# Mutations in a nanobody designed against a CENP-V/GFA domain protein

Target, a CENP-V/GFA domain-containing protein from Hyphomicrobiales: MTMKKGKCLCGYIVFEVQANPIYMVNCFCRDCQIVSGSQFYGAYGVTLNSGIKNLSNEPSSYKVISDSGRENTRKFCPKCGSRVWAEIPDLNLASVSGFALEDRSHFKPTINYHIKQAPKWCLIDKKMTSYEEQEVLATDQSD

Starting nanobody (VHH): DVQLVESGGGLVQPGGSLRLSCAASESVPSYPLDAWYRQGPGEQRELVAVIFPGNSKNYADSVKGRFTISRDNAKNMVYLLMSNLRPEDTAVYYCNRGSAKPWGQGTQVTVSS

Structure prediction before any mutation:
């Protein structure tokens, strides 16, 4: 197993990825566009309880409860604002920003999620497997 | 509405094996994930295993190496193979597809010496 260091832009938050990735994906959903400031959030998914270790100062947190009732706590640097990871305990998942890895050659996504929400001008790499996350319909029409 | 029916539970001795099945009532639209959860007596429902759309899998630490989640998209089925069962695995097991839906009745697994 290879340990991989990550940091925010300014270096105030330094962390270590301590597990092999469960997945590496580009998520094009609207929330991921907002939090990344980009077309997608590059997610390097690892096991929450054993796959990531904070080596430095505590990041700031922003927690949401998704429509499914799952907690998602987004971690970011209080000084520079960089998103570093998110915690989704209900899935035992830490969604690390693949671009926060110091050696970006470790982030090699092969999967796109939510491509229907991608801006029309966005070019989607045809070599990657793409998924639409259609809402699981209940009686509500929430997106 | 997709309805889910869990089956395959039962009474087993410690060290035994069971295979749980989850049948969906409708063929698949794209779901973000399939998962198994369990709830023991007086406990909160907890994750057991999850399989993502790209077939990546994650497990609760307490079951890693003993349980395997899988699915057959052609048959609209999700499975949980449980090996080397322990008394603490005793619970009602529920499957879940997508981000929001009513829970099914579950299937009881009892591990007792």
């Amino acid at each position: 197993m290879t340990m991989k260091k990550g940091k925010c832009l300014c270096g105030y938050i330094v962390f270590e990825v301590q597990a092999n990735p469960i997945y590496m994906v580009n998520c094009f959903c609207r929330d991921c566009q907002i939090v990344s400031g980009s077309q997608f959030y590059g997610a390097y998914g690892v096991t929450l309880n054993s796959g990531i270790k904070n080596l430095s100062n505590e990041p700031s947190s922003y927690k949401v409860i998704s429509d499914s009732g799952r907690e998602n706590t987004r971690k970011f640097c209080p000084k520079c604002g960089s998103r570093v990871w998110a915690e989704i305990p209900d899935l035992n998942l830490a969604s690390v920003s693949g671009f926060a890895l110091e050696d970006r050659s470790h982030f090699k996504p092969t999967i796109n999620y939510h491509i229907k929400q991608a801006p029309k001008w966005c070019l989607i790499d045809k070599k990657m497997t793409s998924y639409e996350e259609q809402e699981v319909l209940a009686t509500d029409q929430s997106d | 509405d997709v309805q889910l029916v869990e089956s395959g539970g039962g009474l087993v001795q410690p060290g035994g094996s069971l295979r749980l099945s989850c049948a969906a009532s409708e063929s698949v639209p794209s779901y973000p994930l399939d998962a198994w959860y369990r709830q023991g007596p007086g406990e909160q429902r907890e994750l057991v295993a999850v399989i993502f759309p790209g077939n990546s899998k994650n497990y609760a630490d307490s079951v890693k190496g003993r349980f395997t989640i899988s699915r057959d998209n052609a048959k609209n089925m999700v499975y949980l193979l449980m090996s080397n069962l322990r008394p603490e695995d005793t619970a009602v097991y529920y499957c879940n597809r997508g981000s929001a839906k009513p829970w099914g009745q579950g299937t009881q697994v009892t591990v007792s010496s």

Residues are numbered sequentially along each chain, not by an antibody scheme. The site includes a hydrophobic patch formed by target I22, Y23, L91 and L93, with target Y113 and Y131 nearby. The binder's CDR2 covers this region, while CDR1 reaches target E133 and V136, and CDR3 lies near target S68 and R70.

All structures and outcomes here come from computational prediction, not from experiment. Each mutant is compared with the parent sequence, meaning the best design up to that point. Mutations are always in the binder and come in pairs, so their individual contributions can only be inferred.

## CDR2 and the hydrophobic patch

F52I/Y59S replaces F52, which packs against target I22, Y23 and L93, and Y59, which grazes target N92. With these mutations, the predicted interaction is severely undermined. The mutant has no reliable pose, so its contacts cannot be read. Isoleucine is hydrophobic, but may not cover the patch as a flat ring does.

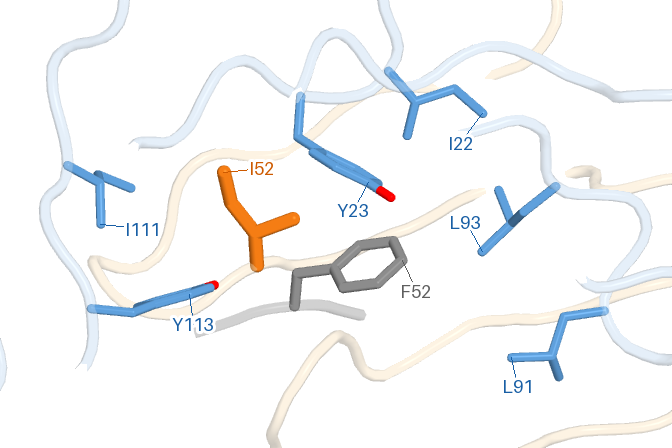
F52I near target I22, Y23, L91 and L93, with the old side chain gray, the new one orange and target residues blue. In every panel, a dashed line is a polar contact in that particular model; the description keeps to bonds found in a majority of the models.

F52V/A100R changes the same phenylalanine along with A100, which brushes target S68. Predicted affinity shows a steep decline from the parent sequence, and the binder cannot be placed with confidence. Valine offers less surface still, and the new arginine may sit poorly near target R70.

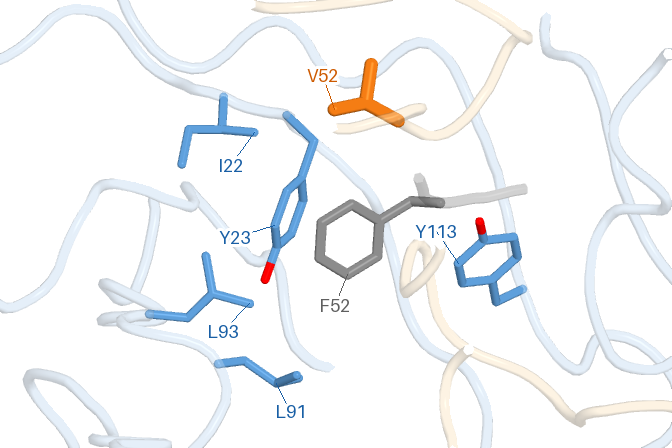
F52V near target I22, Y23, L91 and L93.

In N58G/N96D, the original N58 packs on target I22 and hydrogen-bonds to the backbone of target L91 and N92, while N96 has slight contact with target R70. Introducing the pair gives a large drop in modelled binding, with no dependable pose. Glycine has no side chain to make those hydrogen bonds, a plausible cause.

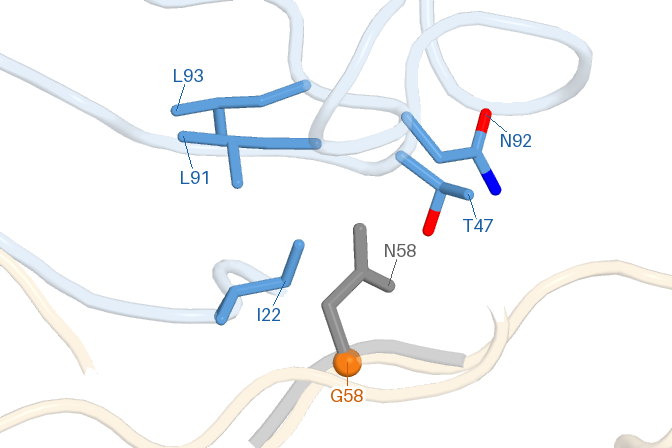
N58G laid onto the parent's pose, near target I22, L91 and N92.

S30L/V50I alters S30, at the fringe of target Q134, and V50, which rests on target L91. It leaves the binder's predicted hold much looser, and the pose is uncertain. The contacts do not explain so large a loss, though an extra carbon might crowd target L91.

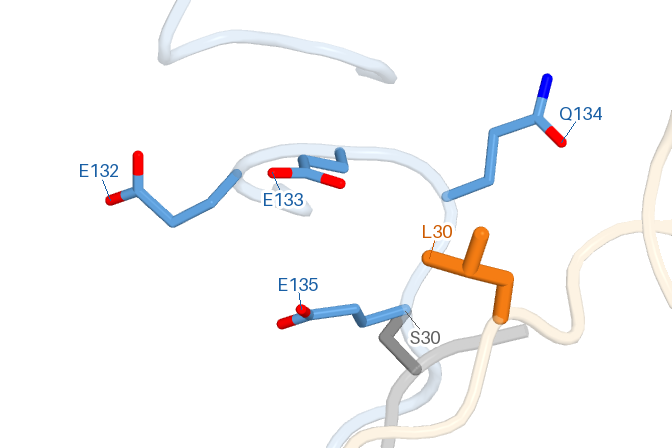
S30L beside target E133, Q134 and E135.

P53A/N58F removes the proline lying against target Y113 and Y131, together with the asparagine that bonds to the target backbone. Relative to the parent sequence, it is predicted to bind far worse, without a well-defined pose. Alanine gives up the proline's rigidity and some surface, and phenylalanine cannot replace the amide's hydrogen bonds.

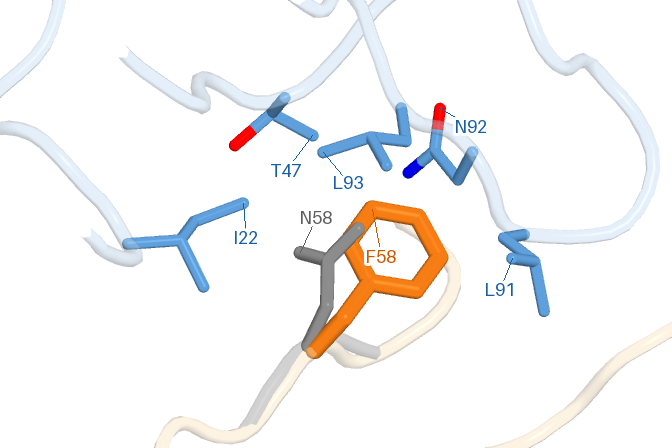
N58F laid onto the parent's pose, near target I22, L91 and N92.

P32L/F52Y changes P32, which contacts target E133, and adds a hydroxyl to the ring on target I22, Y23 and L93. This mutant's computed binding falls far short of the parent's, and no trustworthy pose emerges. Either a more flexible CDR1 or a polar group in the patch could be responsible.

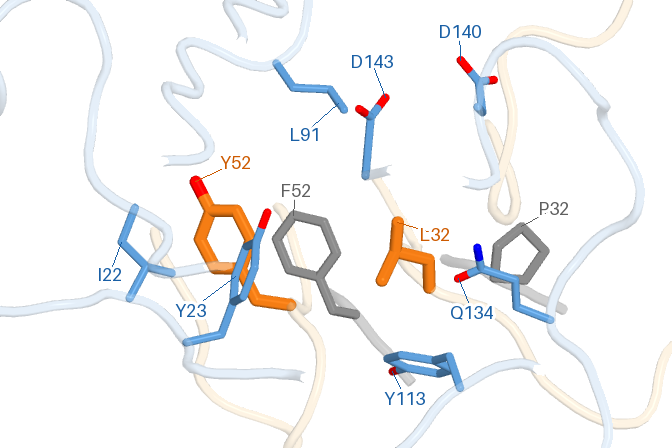
F52Y and P32L, with target I22, Y23, L91 and Q134.

## CDR1, CDR3 and the rim of the patch

Y31L/S99D replaces Y31, which packs on target V136, and S99, which lightly touches target S68, R70 and V136. The predicted interaction is undermined. Both new residues make only glancing contacts, and the binder shifts. P32 gains target Q134, but P53 leaves target Y131 and N58 loses its hydrogen bonds to the target backbone. The cost may therefore arise in CDR2, away from either mutation.

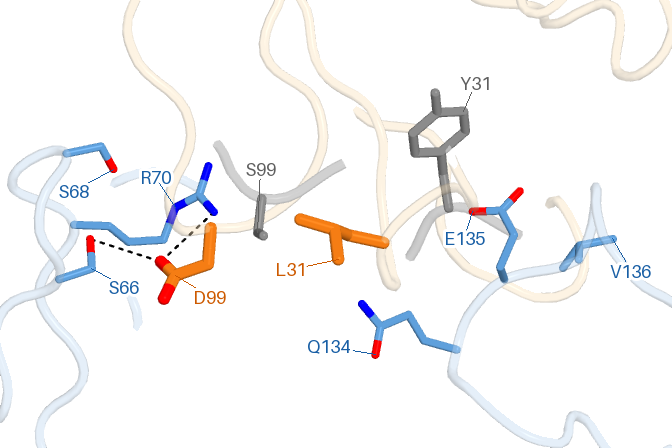
Y31L and S99D, with target S66, S68, Q134, E135 and V136.

S56F/S99K changes that CDR3 serine and S56, which touches target I22 and hydrogen-bonds to its backbone. Predicted affinity improves, and this mutant becomes the parent sequence. F56 gives up the hydrogen bond but packs on target I22, Y23 and I111, while K99 only skims target D67, S68 and R70. F52 trades target I22 for L91, and D61 loses its hydrogen bond to target N49. Wider hydrophobic coverage by F56 is the likeliest explanation, although K99 may contribute.

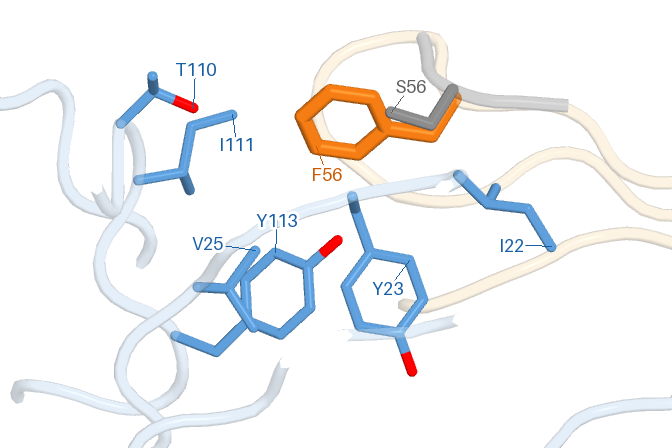
S56F among target I22, Y23, V25 and I111.

F56Y/K99I revisits both positions: the ring on target I22, Y23 and I111, and the lysine near target D67, S68 and R70. The pair brings a sharp decline in modelled binding, and no reliable pose. The hydroxyl may be costly on a nonpolar surface, and isoleucine may suit the polar surroundings of position 99 poorly.

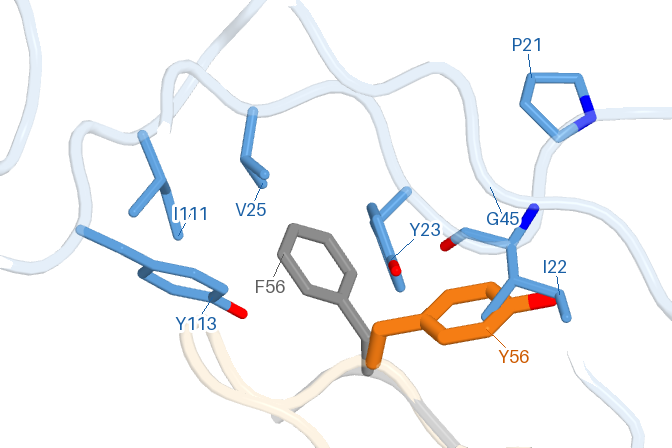
F56Y laid onto the parent's pose, near target I22, Y23 and I111.

## Around target L91

L33F/F52Q replaces L33, which lies on target L91, and F52, now against target Y23, L91 and L93. It leaves the predicted hold on the target much looser. In a shifted pose, F33 meets target Y23 and L93, and Q52 meets target Y23 and I111. L47 and V50 move from target L91 to I22, and P53 loses its backbone hydrogen bond to target Y113. Adding bulk at 33 while making 52 polar appears to disrupt the fit around target L91.

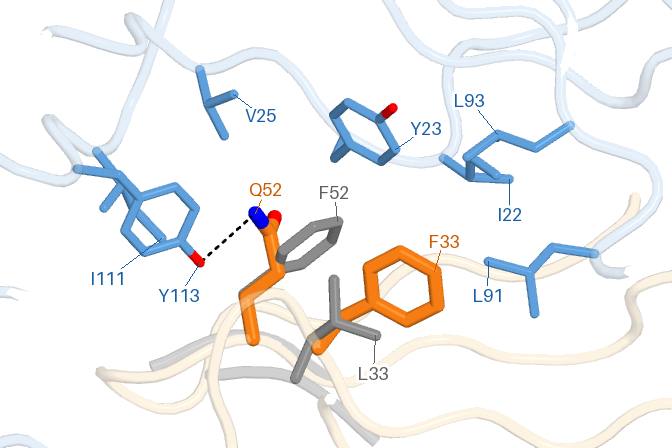
F52Q and L33F, with the old binder laid onto the new pose, near target Y23, L91, L93 and I111.

F52Y/N58A alters the same ring and the asparagine bonded to the backbone of target L91 and N92. Relative to the parent sequence, it is expected to bind worse. Y52 packs on target I22, L91 and L93 and bonds to the L91 backbone, but A58 makes no lasting contact. The pose moves: N73 reaches target L137, V50 leaves target L91, and P53 and G54 disengage from target Y131. The tyrosine's hydrogen bond apparently does not cover these losses.

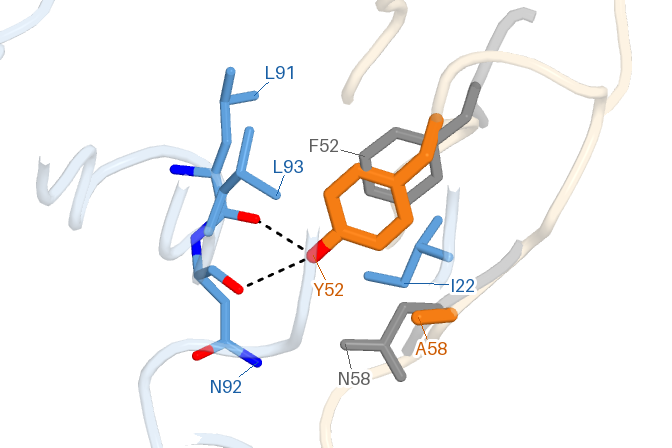
F52Y and N58A, with the old binder laid onto the new pose, near target I22, L91, N92 and L93.

N58L/K99S replaces that asparagine again and restores serine where K99 skims target D67, S68 and R70. The mutant underperforms the parent sequence in predicted binding. L58 packs on target I22, T47 and N92, S99 only brushes target S68, and F52 loses target L91. Leucine resembles asparagine in shape, which suggests that the amide's hydrogen bonds matter, though losing the lysine could also count.

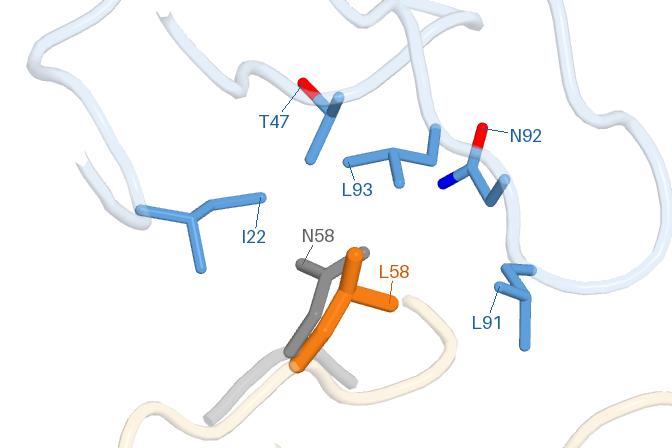
N58L beside target I22, T47, L91 and N92.

L33K/G54N changes the leucine on target L91 and G54, whose backbone hydrogen-bonds to target Y131. The modelled interaction is badly undermined, and the pose is unresolved. Lysine would put a positive charge beside target L91 and near R70, and asparagine may reshape the CDR2 turn.

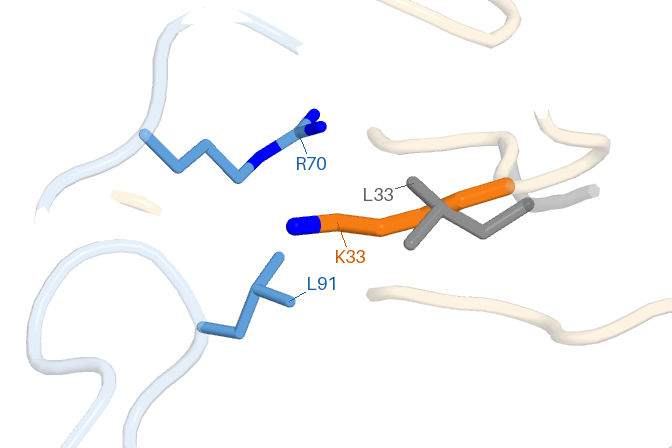
L33K laid onto the parent's pose, near target R70 and L91.

## The acidic stretch and target S68 to R70

P29K/S30N changes P29, which grazes target E135 and V136, and S30, which grazes target Q134. Predicted affinity shows no real departure from the parent sequence, which is retained. N30 packs on target E135 and L33 gains target R70, but K29 hardly reaches target E135. These peripheral contacts seem to add little.

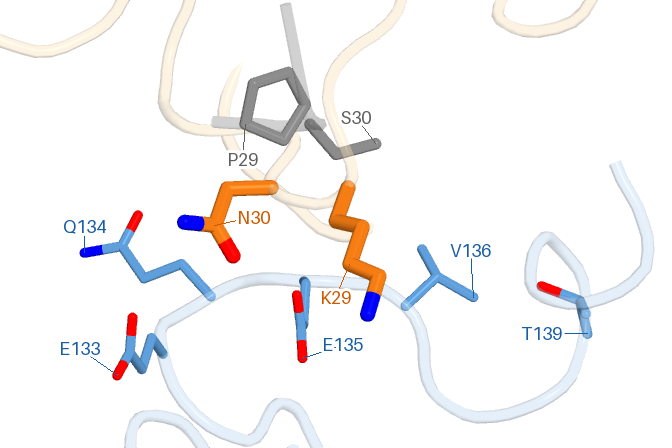
S30N and P29K beside target Q134, E135 and V136.

P32E/G54P replaces P32, now against target E135, and the glycine bonded to target Y131. Introducing the pair gives essentially no shift in computed binding, and it is not carried forward. E32 sits close to the like charge of target E135, and P54 packs on target I111. N58 gains target L93 and D61 regains its bond to target N49, while F52 loses target L91 and P53 loses target Y113. Gains and losses may cancel.

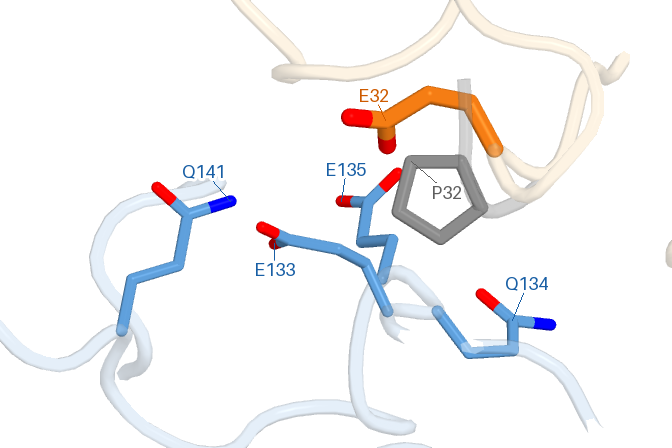
P32E near target E133, Q134 and E135.

Y31S/A100V alters Y31, now only brushing target Q134, and A100, which packs on target R70 and shares a backbone hydrogen bond with target S68. It leaves the predicted hold tighter, and this mutant becomes the parent sequence. V100 keeps the hydrogen bond and packs on both target G69 and R70, while S31 just reaches target V136. L33 gains target R70, and the Y59 backbone bonds to target N92. Valine plausibly fills space along the target strand, though removing the tyrosine may help too.

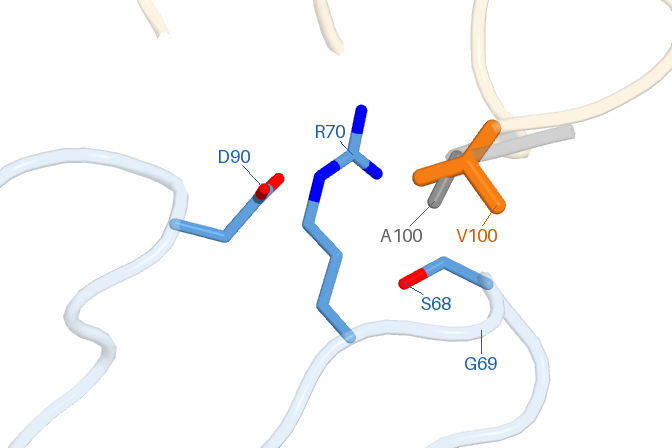
A100V against target S68, G69 and R70.

## Contacts at target Y113 and R70

P53L/F56Y changes P53, which packs on target Y113 and Y131 and bonds to Y113 through its backbone, and F56, on target I22, Y23 and I111. The pair is predicted to bind worse than the parent sequence. L53 preserves the proline's contacts, and Y56 adds target V25 and a hydrogen bond to target T110, while Y59 loses its bond to target N92. The contacts hardly explain the decline; lost loop rigidity or the cost of burying a hydroxyl might.

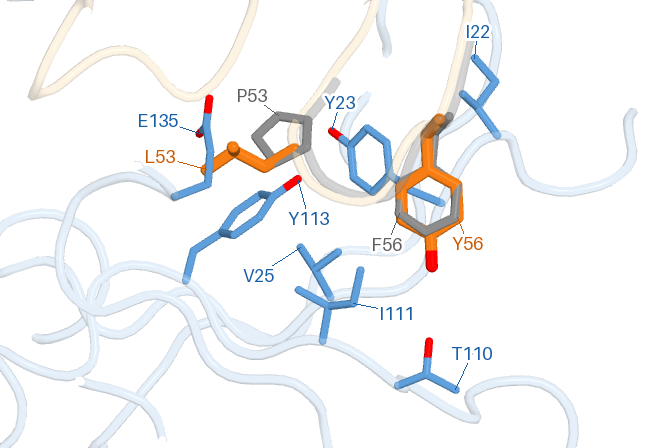
F56Y and P53L, with target I22, Y23, V25, T110, I111 and Y113.

L33Y/Y59D replaces L33, which packs on target R70 and L91, and Y59, whose backbone bonds to target N92. This mutant's modelled binding underperforms the parent's. Y33 keeps the packing and hydrogen-bonds to target R70, and F56 gains target V25, but D59 has no stable contact. N96 loses its bond to target R70, and Y37 gives up its packing and side-chain bond with target D90 for a bond to that residue's backbone. The larger ring may disturb this polar network, although D59 could share the cost.

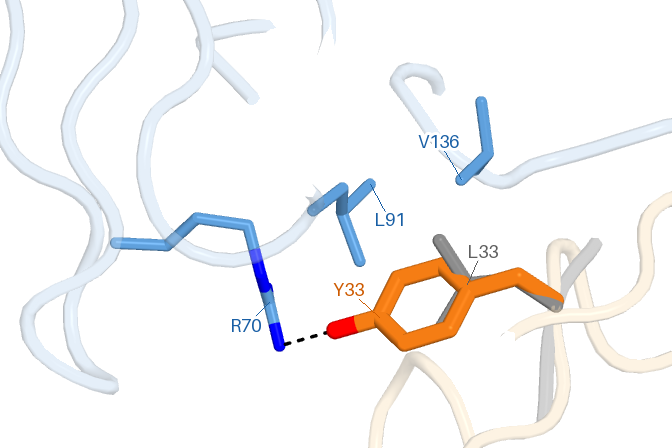
L33Y beside target R70, L91 and V136.

## The resulting interface

The best design carries Y31S/S56F/S99K/A100V. It is predicted to bind far better than the starting nanobody, with a moderately confident interface.

Final sequence: DVQLVESGGGLVQPGGSLRLSCAASESVPSSPLDAWYRQGPGEQRELVAVIFPGNFKNYADSVKGRFTISRDNAKNMVYLLMSNLRPEDTAVYYCNRGKVKPWGQGTQVTVSS

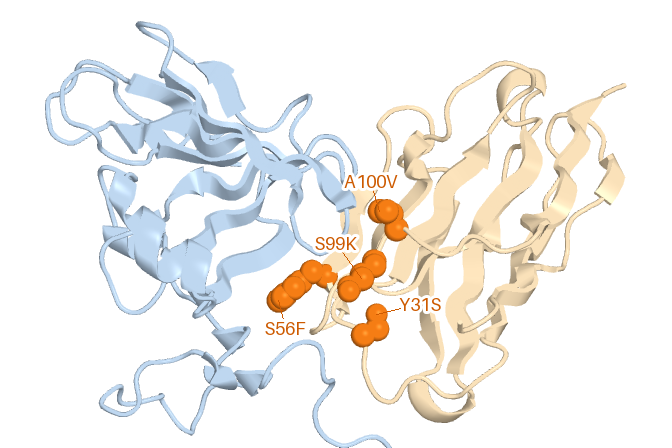
The whole final complex, with the target pale blue, the binder pale orange and side chains that differ from the start as orange spheres.

The predictions favor nonpolar coverage of target I22, Y23, L91 and I111, with phenylalanine at binder positions 52 and 56 and aliphatic L33, L47 and V50 around target L91. They favor asparagine at 58 to bond with the backbone of target L91 and N92, and proline at 53 against target Y113 and Y131. On the CDR3 side, they favor valine at 100 against target G69 and R70 and lysine at 99, with Y37 and N96 maintaining hydrogen bonds to target D90 and R70.

Every mutant that replaces F52, F56, L33, P53 or N58 is predicted to bind worse, though always alongside a second mutation. The models thus argue against smaller or more polar residues at 52, a hydroxyl on the ring at 56, bulk or charge at 33, and loss of the amide at 58. Positions 29 to 32 and 54 tolerate some substitutions but appear in losing pairs too. Added contacts alone do not ensure better predicted binding, particularly when the CDR2 contacts with the target backbone and tyrosines are lost.